# Nanobody design against a bacterial carboxymuconolactone decarboxylase-like domain-containing protein

Target sequence: MTSDLFNSDGYQDRQKWDLGAWPEMYDRLKELRMTVFTAEPGLQLNLMVFTIASQAAGCRHCTAHGAYGLANFGVPIAKVQALWEFADSPMFSPRERAALSFAAAAGSTPRSVTPEHHAELRSHFSDAEVRTLLSAASIAGFMNTYNDSLATVTDQASVDWASQYLAPLGWDVGKHVGQRHEQRLQGPPGT

Starting nanobody, numbered sequentially like the target: QVQLQESGGGLVQAGGSLRLSCAASGSTSNIFAMGWYRQAPGKEREFVATIFLNGATYYADSVKGRFTISRDNAKNTVYLQMNSLKPEDTAVYYCAVFKLRPRNLLPWRPYWGQGTQVTVSS

Predicted structure:
């Protein structure tokens, strides 16, 4: 096994420090996410905002999960794969583009939300819907920071999915690997 | 580990109705959504409907107005009432649950049932 391809050394405490080890916080974040993602303007757009903000922040873990979630909640694969080209792709409406332009700006470093983003949001969404979109982008920021800081292991199902559908677009799992990812890449043929 | 048992599939004439059931057992405490997916021969599995723990529901455009998802909280059971069935609804229907994973809190990965065949004759 060549350790220079993948290395989980130094991240041995990530399971001790994840939110699963803090049940009250885990539960409150679960409730917050359910409230935000199921609110108007609806799950698909809210999750697209989460995914674009996560990509803009460089969180490979959250980008894979967001995109996989979009596919699992009824967004066609072609549209999920076109997500990063939302500004030009005919698969996205002006309403969707307003939300996604905001999400890209809100997730960027440094953040770059402008009065022009506000104007586009105002022209397409109610005040309540804008609060939802802001909250979805904010949840992305929270999760991006937490998962990147821990190098949270991306579950194998999400890695397999993202390797098939996102890797051709430049996605890779980066540091979000554990022993199972290393064994799978280095193991016997057919494992 | 969660285990899923689908039932209610069968053969039905176009325009008819069926009701699918899926009971979840085992490790169910962290389920936040349950749903239905379908796969026709030679096609990719596709989303049909999802119901969240807070009662929110979502449907594929192809089934809106004809299908209704519901659940019985006491039994961890999700139902799909399918009305006005069309031959293009013919598929294996899969129950899915979405569990929050303890470590990553990104709950978009489904766990699948074994499937139940629905056949709609013209």
């Amino acid at each position: 096994m060549t350790s220079d391809l993948f290395n989980s050394d130094g991240y041995q405490d990530r399971q001790k420090w994840d939110l699963g080890a803090w049940p009250e916080m885990y539960d409150r974040l679960k409730e917050l996410r359910m409230t935000v993602f199921t609110a108007e303007p609806g799950l698909q757009l809210n999750l697209m905002v989460f995914t674009i903000a996560s990509q803009a922040a460089g969180c490979r873990h959250c980008t894979a999960h967001g995109a996989y979630g979009l596919a699992n909640f009824g967004v066609p694969i072609a549209k999920v794969q076109a997500l990063w080209e939302f500004a030009d792709s005919p698969m996205f409406s002006p309403r969707e583009r307003a939300a996604l332009s905001f999400a890209a700006a809100a997730g960027s470093t440094p953040r770059s939300v402008t009065p022009e983003h506000h104007a586009e949001l105002r022209s397409h969404f109610s005040d309540a819907e804008v609060r939802t979109l802001l909250s979805a982008a904010s949840i992305a920021g929270f999760m991006n920071t937490y998962n990147d800081s821990l190098a949270t292991v991306t579950d194998q199902a999400s890695v397999d999915w993202a390797s098939q559908y996102l890797a051709p677009l430049g996605w890779d799992v980066g540091k979000h690997v554990g022993q199972r990812h290393e064994q799978r890449l280095q193991g016997p043929p057919g494992t | 580990q969660v285990q899923l048992q689908e039932s209610g599939g069968g053969l039905v004439q176009a325009g008819g109705s069926l009701r699918l059931s899926c009971a979840a057992s085992g490790s169910t405490s962290n389920i936040f959504a349950m749903g239905w997916y379908r796969q026709a021969p030679g096609k990719e599995r596709e989303f049909v409907a999802t119901i969240f723990l807070n009662g929110a529901t979502y449907y594929a455009d192809s089934v809106k107005g004809r299908f209704t998802i519901s659940r019985d909280n006491a039994k961890n059971t999700v139902y799909l009432q399918m009305n006005s069935l069309k031959p293009e609804d013919t598929a294996v229907y899969y129950c899915a649950v979405f569990k929050l994973r303890p470590r990553n809190l990104l709950p978009w990965r489904p766990y699948w049932g074994q499937g139940t065949q629905v056949t709609v004759s013209s």

All structures were predicted, and every statement about binding rests on computed assessments of their interfaces, not on measurements.

## Y58N/L105G/L106F/W108Y

This variant scored about level with the starting nanobody, which remained the parent sequence. In CDR3, F106 lay against target H61, H65 and M143, but G105 gave up leucine's hydrophobic contacts, and Y108 kept none of tryptophan's. In CDR2, N58 left target T38 and L43 to hydrogen-bond with the F73 backbone. The pose shifted, and the contacts do not explain why these losses cost so little.

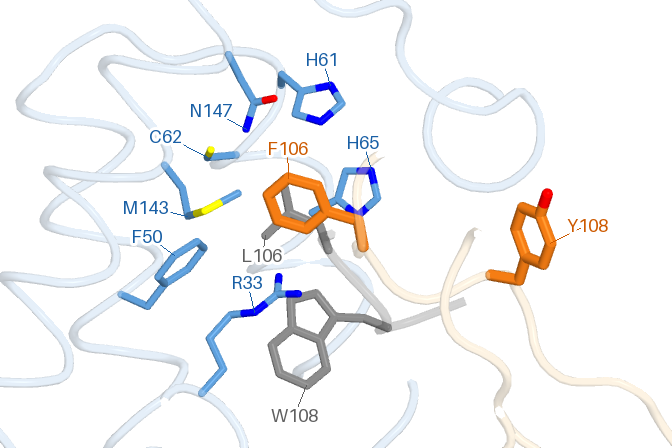
L106F and W108Y with target F50, H61, H65 and M143, showing old side chains in gray, new ones in orange and target residues in blue. These views use one predicted model apiece and draw its polar contacts as dashes; only those that persist from model to model count as bonds in the text.

## F52I/N54W/Y58L/L106W

The variant was expected to be a weaker binder than the parent sequence. W106 added contacts with target H61 and M143, but CDR2 loosened: I52 no longer reached target F73, and both W54 and L58 lacked their predecessors' hydrogen bonds to target T38. These losses may have outweighed the CDR3 gain.

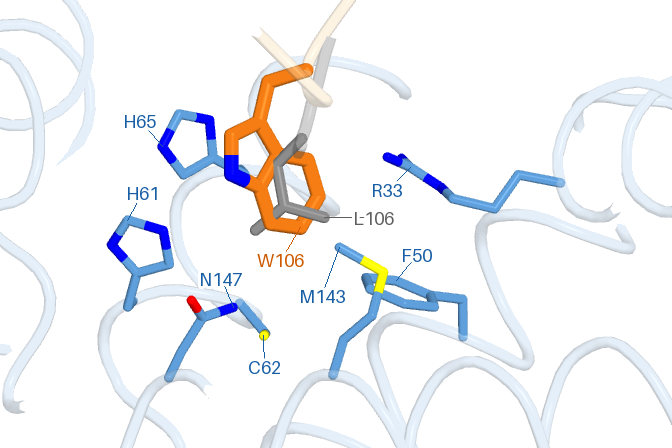
L106W among target F50, H61, C62, H65 and M143.

## F32W/L106F

This pair scored above the parent sequence and was carried forward. In CDR1, W32 rested against target M34, which phenylalanine had only grazed. F106 kept leucine's contacts with target F50, C62 and H65 and added H61 and M143, although a backbone hydrogen bond to H65 disappeared. Both larger rings plausibly buried more surface, but neither change was tested alone.

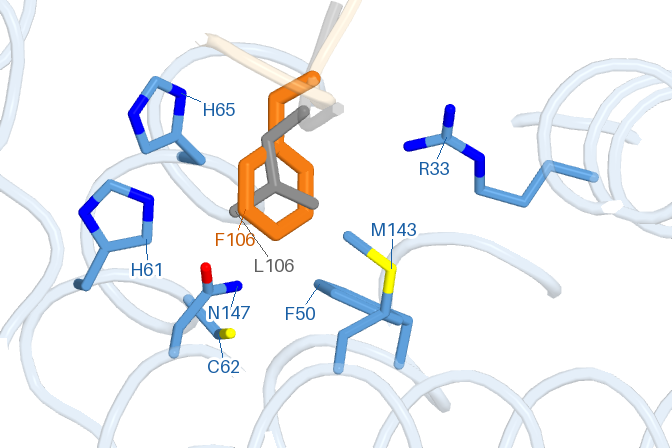
L106F beside target F50, H61, C62, H65 and M143.

## N54L/F98T

Predicted binding fell far below that of the parent sequence, and the variant could not be placed reliably on the target. N54 had touched target M34 and hydrogen-bonded to T38, while F98 in CDR3 had lain against target N72 and F73. Leucine cannot make that side-chain bond, and threonine offers much less surface than a ring, so either change could have been responsible.

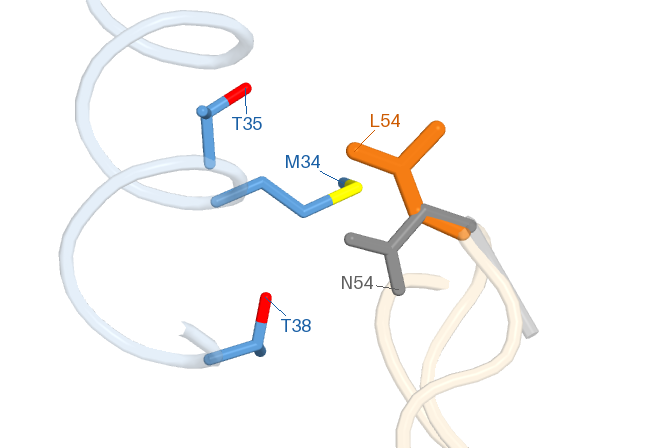
N54L with target M34, T35 and T38.

## N104P/L105F

A weaker binder was expected from these CDR3 changes. P104 touched target H61, H65 and D155 but lacked asparagine's hydrogen bond to D155. F105 stayed near target Y26 and M143, without the backbone bond to R33. Neighbouring F106 lost target F50, H61 and C62, suggesting that the loop sat less well.

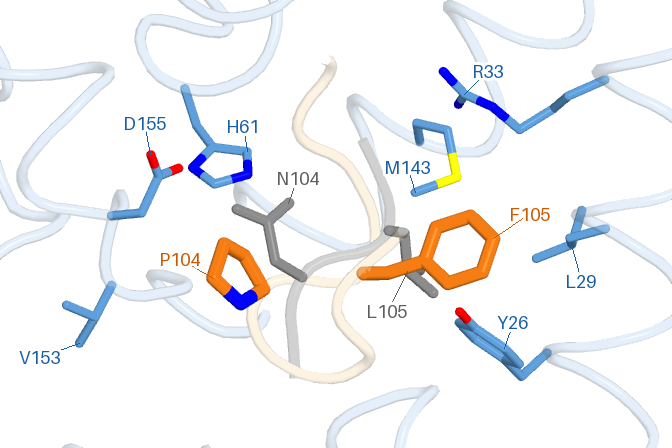
N104P and L105F near target Y26, L29, R33, H61, M143 and D155.

## L53W/N104Y/L105Y/F106T

This variant scored below the parent sequence. W53 in CDR2 simply retained target M34, Y104 traded target D155 for H181, and Y105 hydrogen-bonded to target R33. The small, polar T106 touched only target D155, vacating the site around F50 and M143, and binder R103 lost its salt bridge to target D18. Either loss may have contributed.

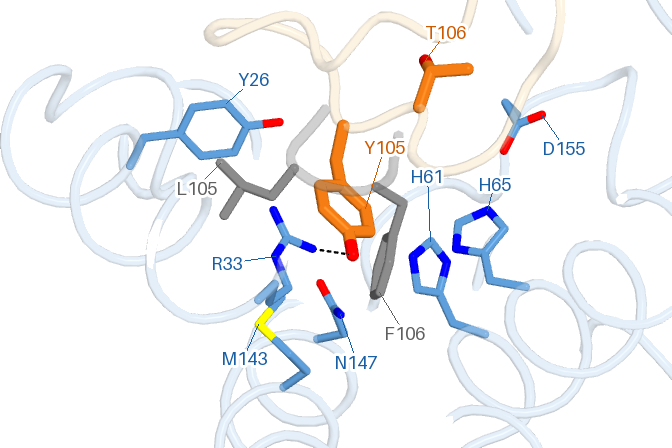
L105Y and F106T near target Y26, R33, H65, M143 and D155, with the old binder laid onto the new pose.

## N30Q/T50S/P102E/R103W

Predicted binding was essentially unchanged, and the parent sequence stayed. Binder positions 30 and 102 had little contact before or after, and S50 met target F73 as threonine had. W103 merely brushed the target, giving up arginine's salt bridge to D18 and hydrogen bond to the Q15 backbone. Those polar contacts therefore seemed dispensable in this combination.

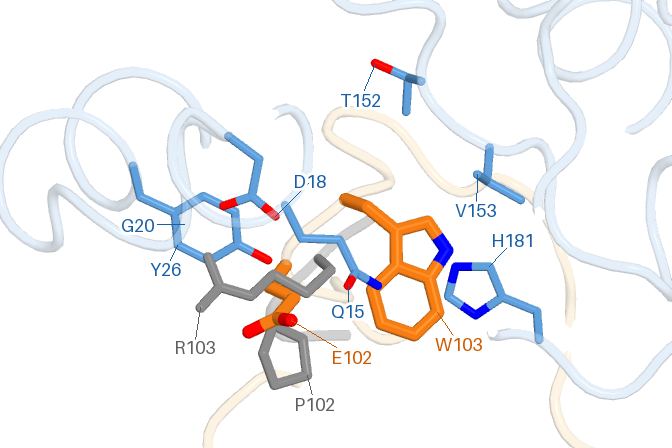
P102E and R103W near target Q15, D18, G20 and Y26.

## W32S/P102Y

The pair was expected to be a much weaker binder. S32 hardly reached target M34, where tryptophan had rested, while Y102 made fuller contact with target G20 than proline had. Binder F98 lost target N72, and R103 lost contacts with target Q15 and D18. Removing a large CDR1 ring while reshaping CDR3 may have unsettled both loops.

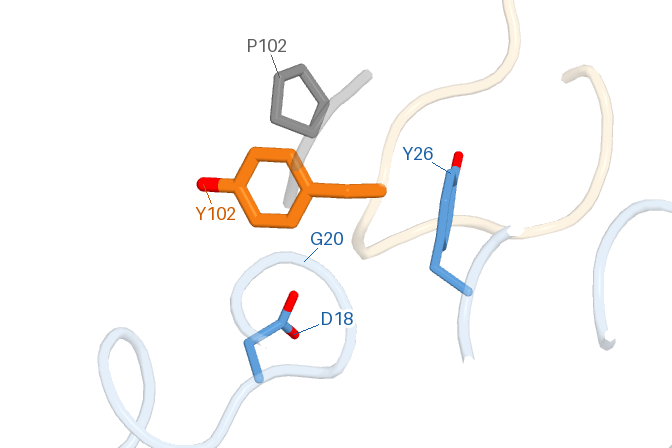
P102Y beside target D18, G20 and Y26.

## F52A/A56G

These CDR2 changes scored far below the parent sequence, and no dependable binding arrangement emerged. F52 had spanned target T38, L43 and F73, with A56 also against T38. Trimming both side chains probably left this largely hydrophobic patch uncovered, and glycine may have made the loop more flexible.

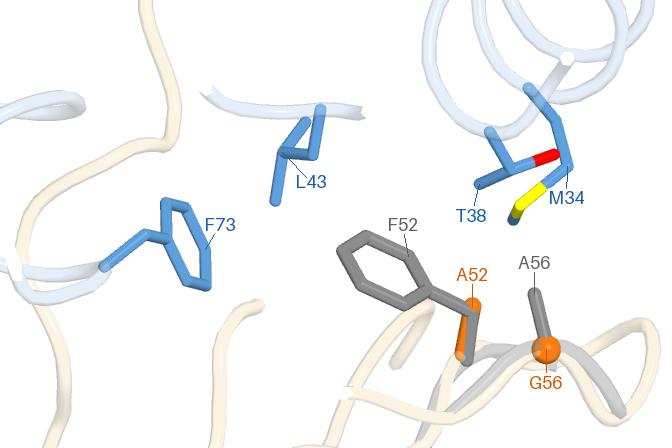
F52A and A56G near target M34, T38, L43 and F73, with the variant laid onto the earlier design's pose.

## W32V/L105Y

Compared with the parent sequence, this variant was expected to be a weaker binder. V32 touched target K30 instead of M34. Y105 only skimmed target R33 and T152, abandoning leucine's contacts with L19, Y26 and M143. The pose moved and binder R103 lost its salt bridge, perhaps because tyrosine fitted poorly into leucine's space.

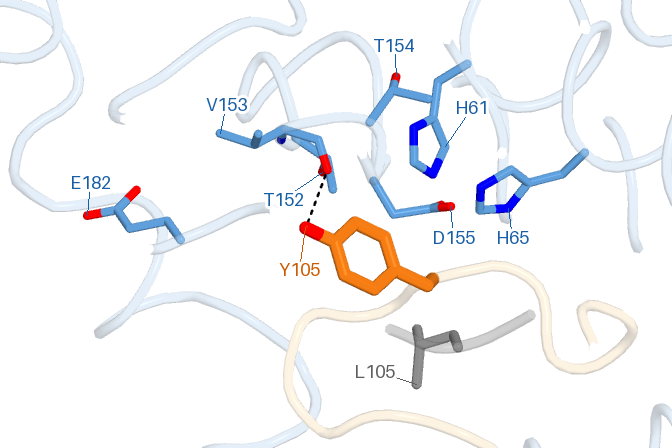
L105Y near target H61, H65, T152 and D155.

## Y58F/R109Y

This variant scored above the parent sequence and replaced it. F58 kept the ring contacts with target T38, G42 and L43 while losing tyrosine's hydrogen bond to the T38 backbone, so the hydroxyl appeared unnecessary. In CDR3, Y109 retained target A157, added Y68 and hydrogen-bonded to D155. That mix of ring and polar contact could explain the gain, although the changes were not separated and binder W32 lost target M34.

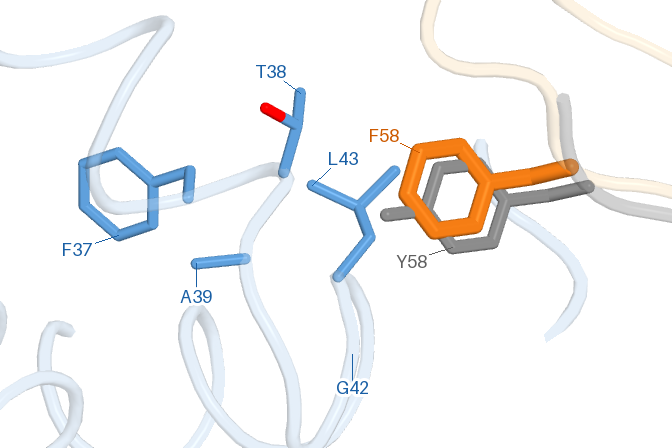
Y58F beside target T38, G42 and L43.

## L105P/P107S/W108Y/P110R

A stronger binder was expected, and all four CDR3 changes entered the parent sequence. P105 kept target Y26, exchanged L29 and M143 for L19 and K30, and made a backbone hydrogen bond to R33. S107 and R110 replaced prolines that had scarcely met the target, hydrogen-bonding to its D155 and N72 respectively. Y108 gave up tryptophan's broad hydrophobic contacts but lay against target Y68 and bonded to N72.

Elsewhere, binder N30 gained a hydrogen bond to target K30 and W32 reached target R33, while Y109 left target Y68. Relocating the prolines may have let the loop present its polar groups better.

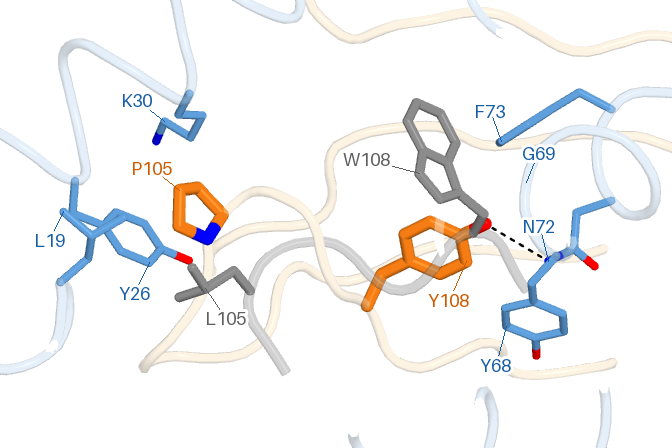
L105P and W108Y near target L19, Y26, K30, Y68 and N72, with the old binder laid onto the new pose.

## W32F/L53Y

The variant scored on a par with the parent sequence and was not kept. F32 preserved tryptophan's contacts with target R33 and F73 and added M34, while Y53 touched target M34 as leucine had. Either ring seemed adequate at binder position 32.

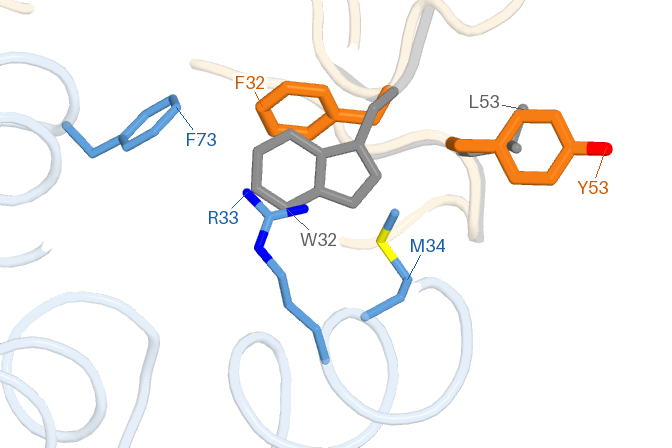
W32F and L53Y beside target R33, M34 and F73.

## S29D/N104D

Expected binding hardly moved, so the parent sequence was retained. Neither serine nor aspartate at CDR1 position 29 engaged the target consistently. D104 lost asparagine's hydrogen bond to target H61 and made only glancing contacts, suggesting that this bond contributed little.

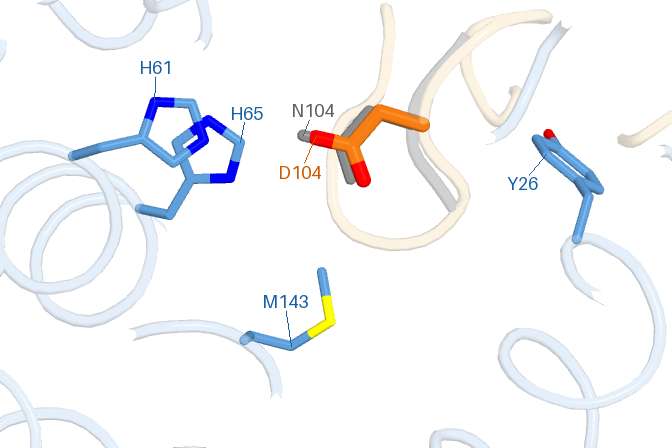
N104D near target Y26, H61, H65 and M143.

## F58Q/L100D

This variant scored far below the parent sequence. Q58 left target T38, G42 and L43 for Q44. In CDR3, D100 formed a salt bridge with target R33 in place of leucine's contact with K30. Binder W32, L53 and F98 also lost contacts. The new charge pair apparently could not offset the lost nonpolar contact.

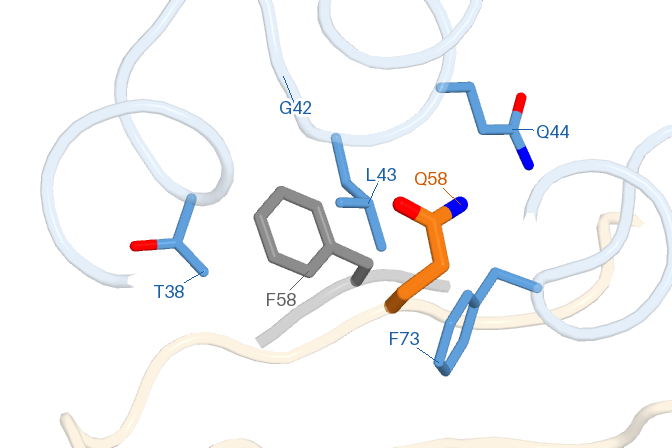
F58Q near target T38, G42, L43, Q44 and F73.

## Best design

The best design carried F32W/Y58F/L105P/L106F/P107S/W108Y/R109Y/P110R. It was expected to be a much stronger binder than the starting nanobody, and its interface was predicted with confidence.

Final sequence: QVQLQESGGGLVQAGGSLRLSCAASGSTSNIWAMGWYRQAPGKEREFVATIFLNGATFYADSVKGRFTISRDNAKNTVYLQMNSLKPEDTAVYYCAVFKLRPRNPFSYYRYWGQGTQVTVSS

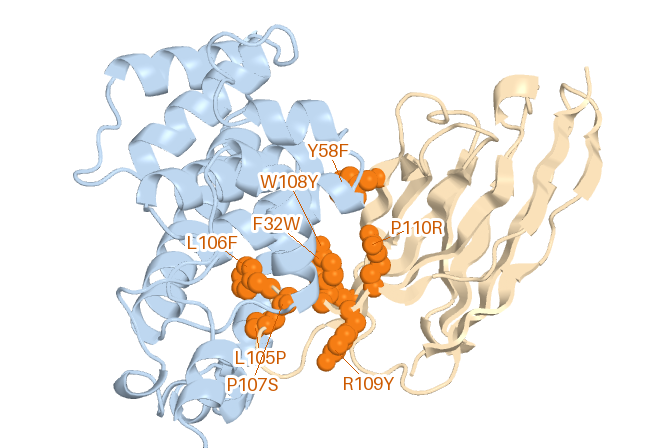
The final complex, with the target in pale blue, the binder in pale orange and side chains that differ from the start as orange spheres.

## What the predictions favor

The predictions favored aromatic cover for target T38, L43 and F73, supplied by binder F52, F58 and F98 with framework F47. N54 added a hydrogen bond to target T38, and position 32 suited tryptophan or phenylalanine near target R33, M34 and F73.

In CDR3, the favored arrangement placed L100 against target K30, a compact P105 by target L19 and Y26, and F106 against target F50, I139 and M143. Polar side chains suited target D155, reached by R101 and S107, and target N72, reached by Y108 and R110.

Changes to avoid, on these predictions, included shrinking binder positions 32, 52, 98 or 106, placing an aromatic ring at 105, and pairing a polar residue at 58 with aspartate at 100. Every variant combined several changes, so these preferences remain inferences about individual positions.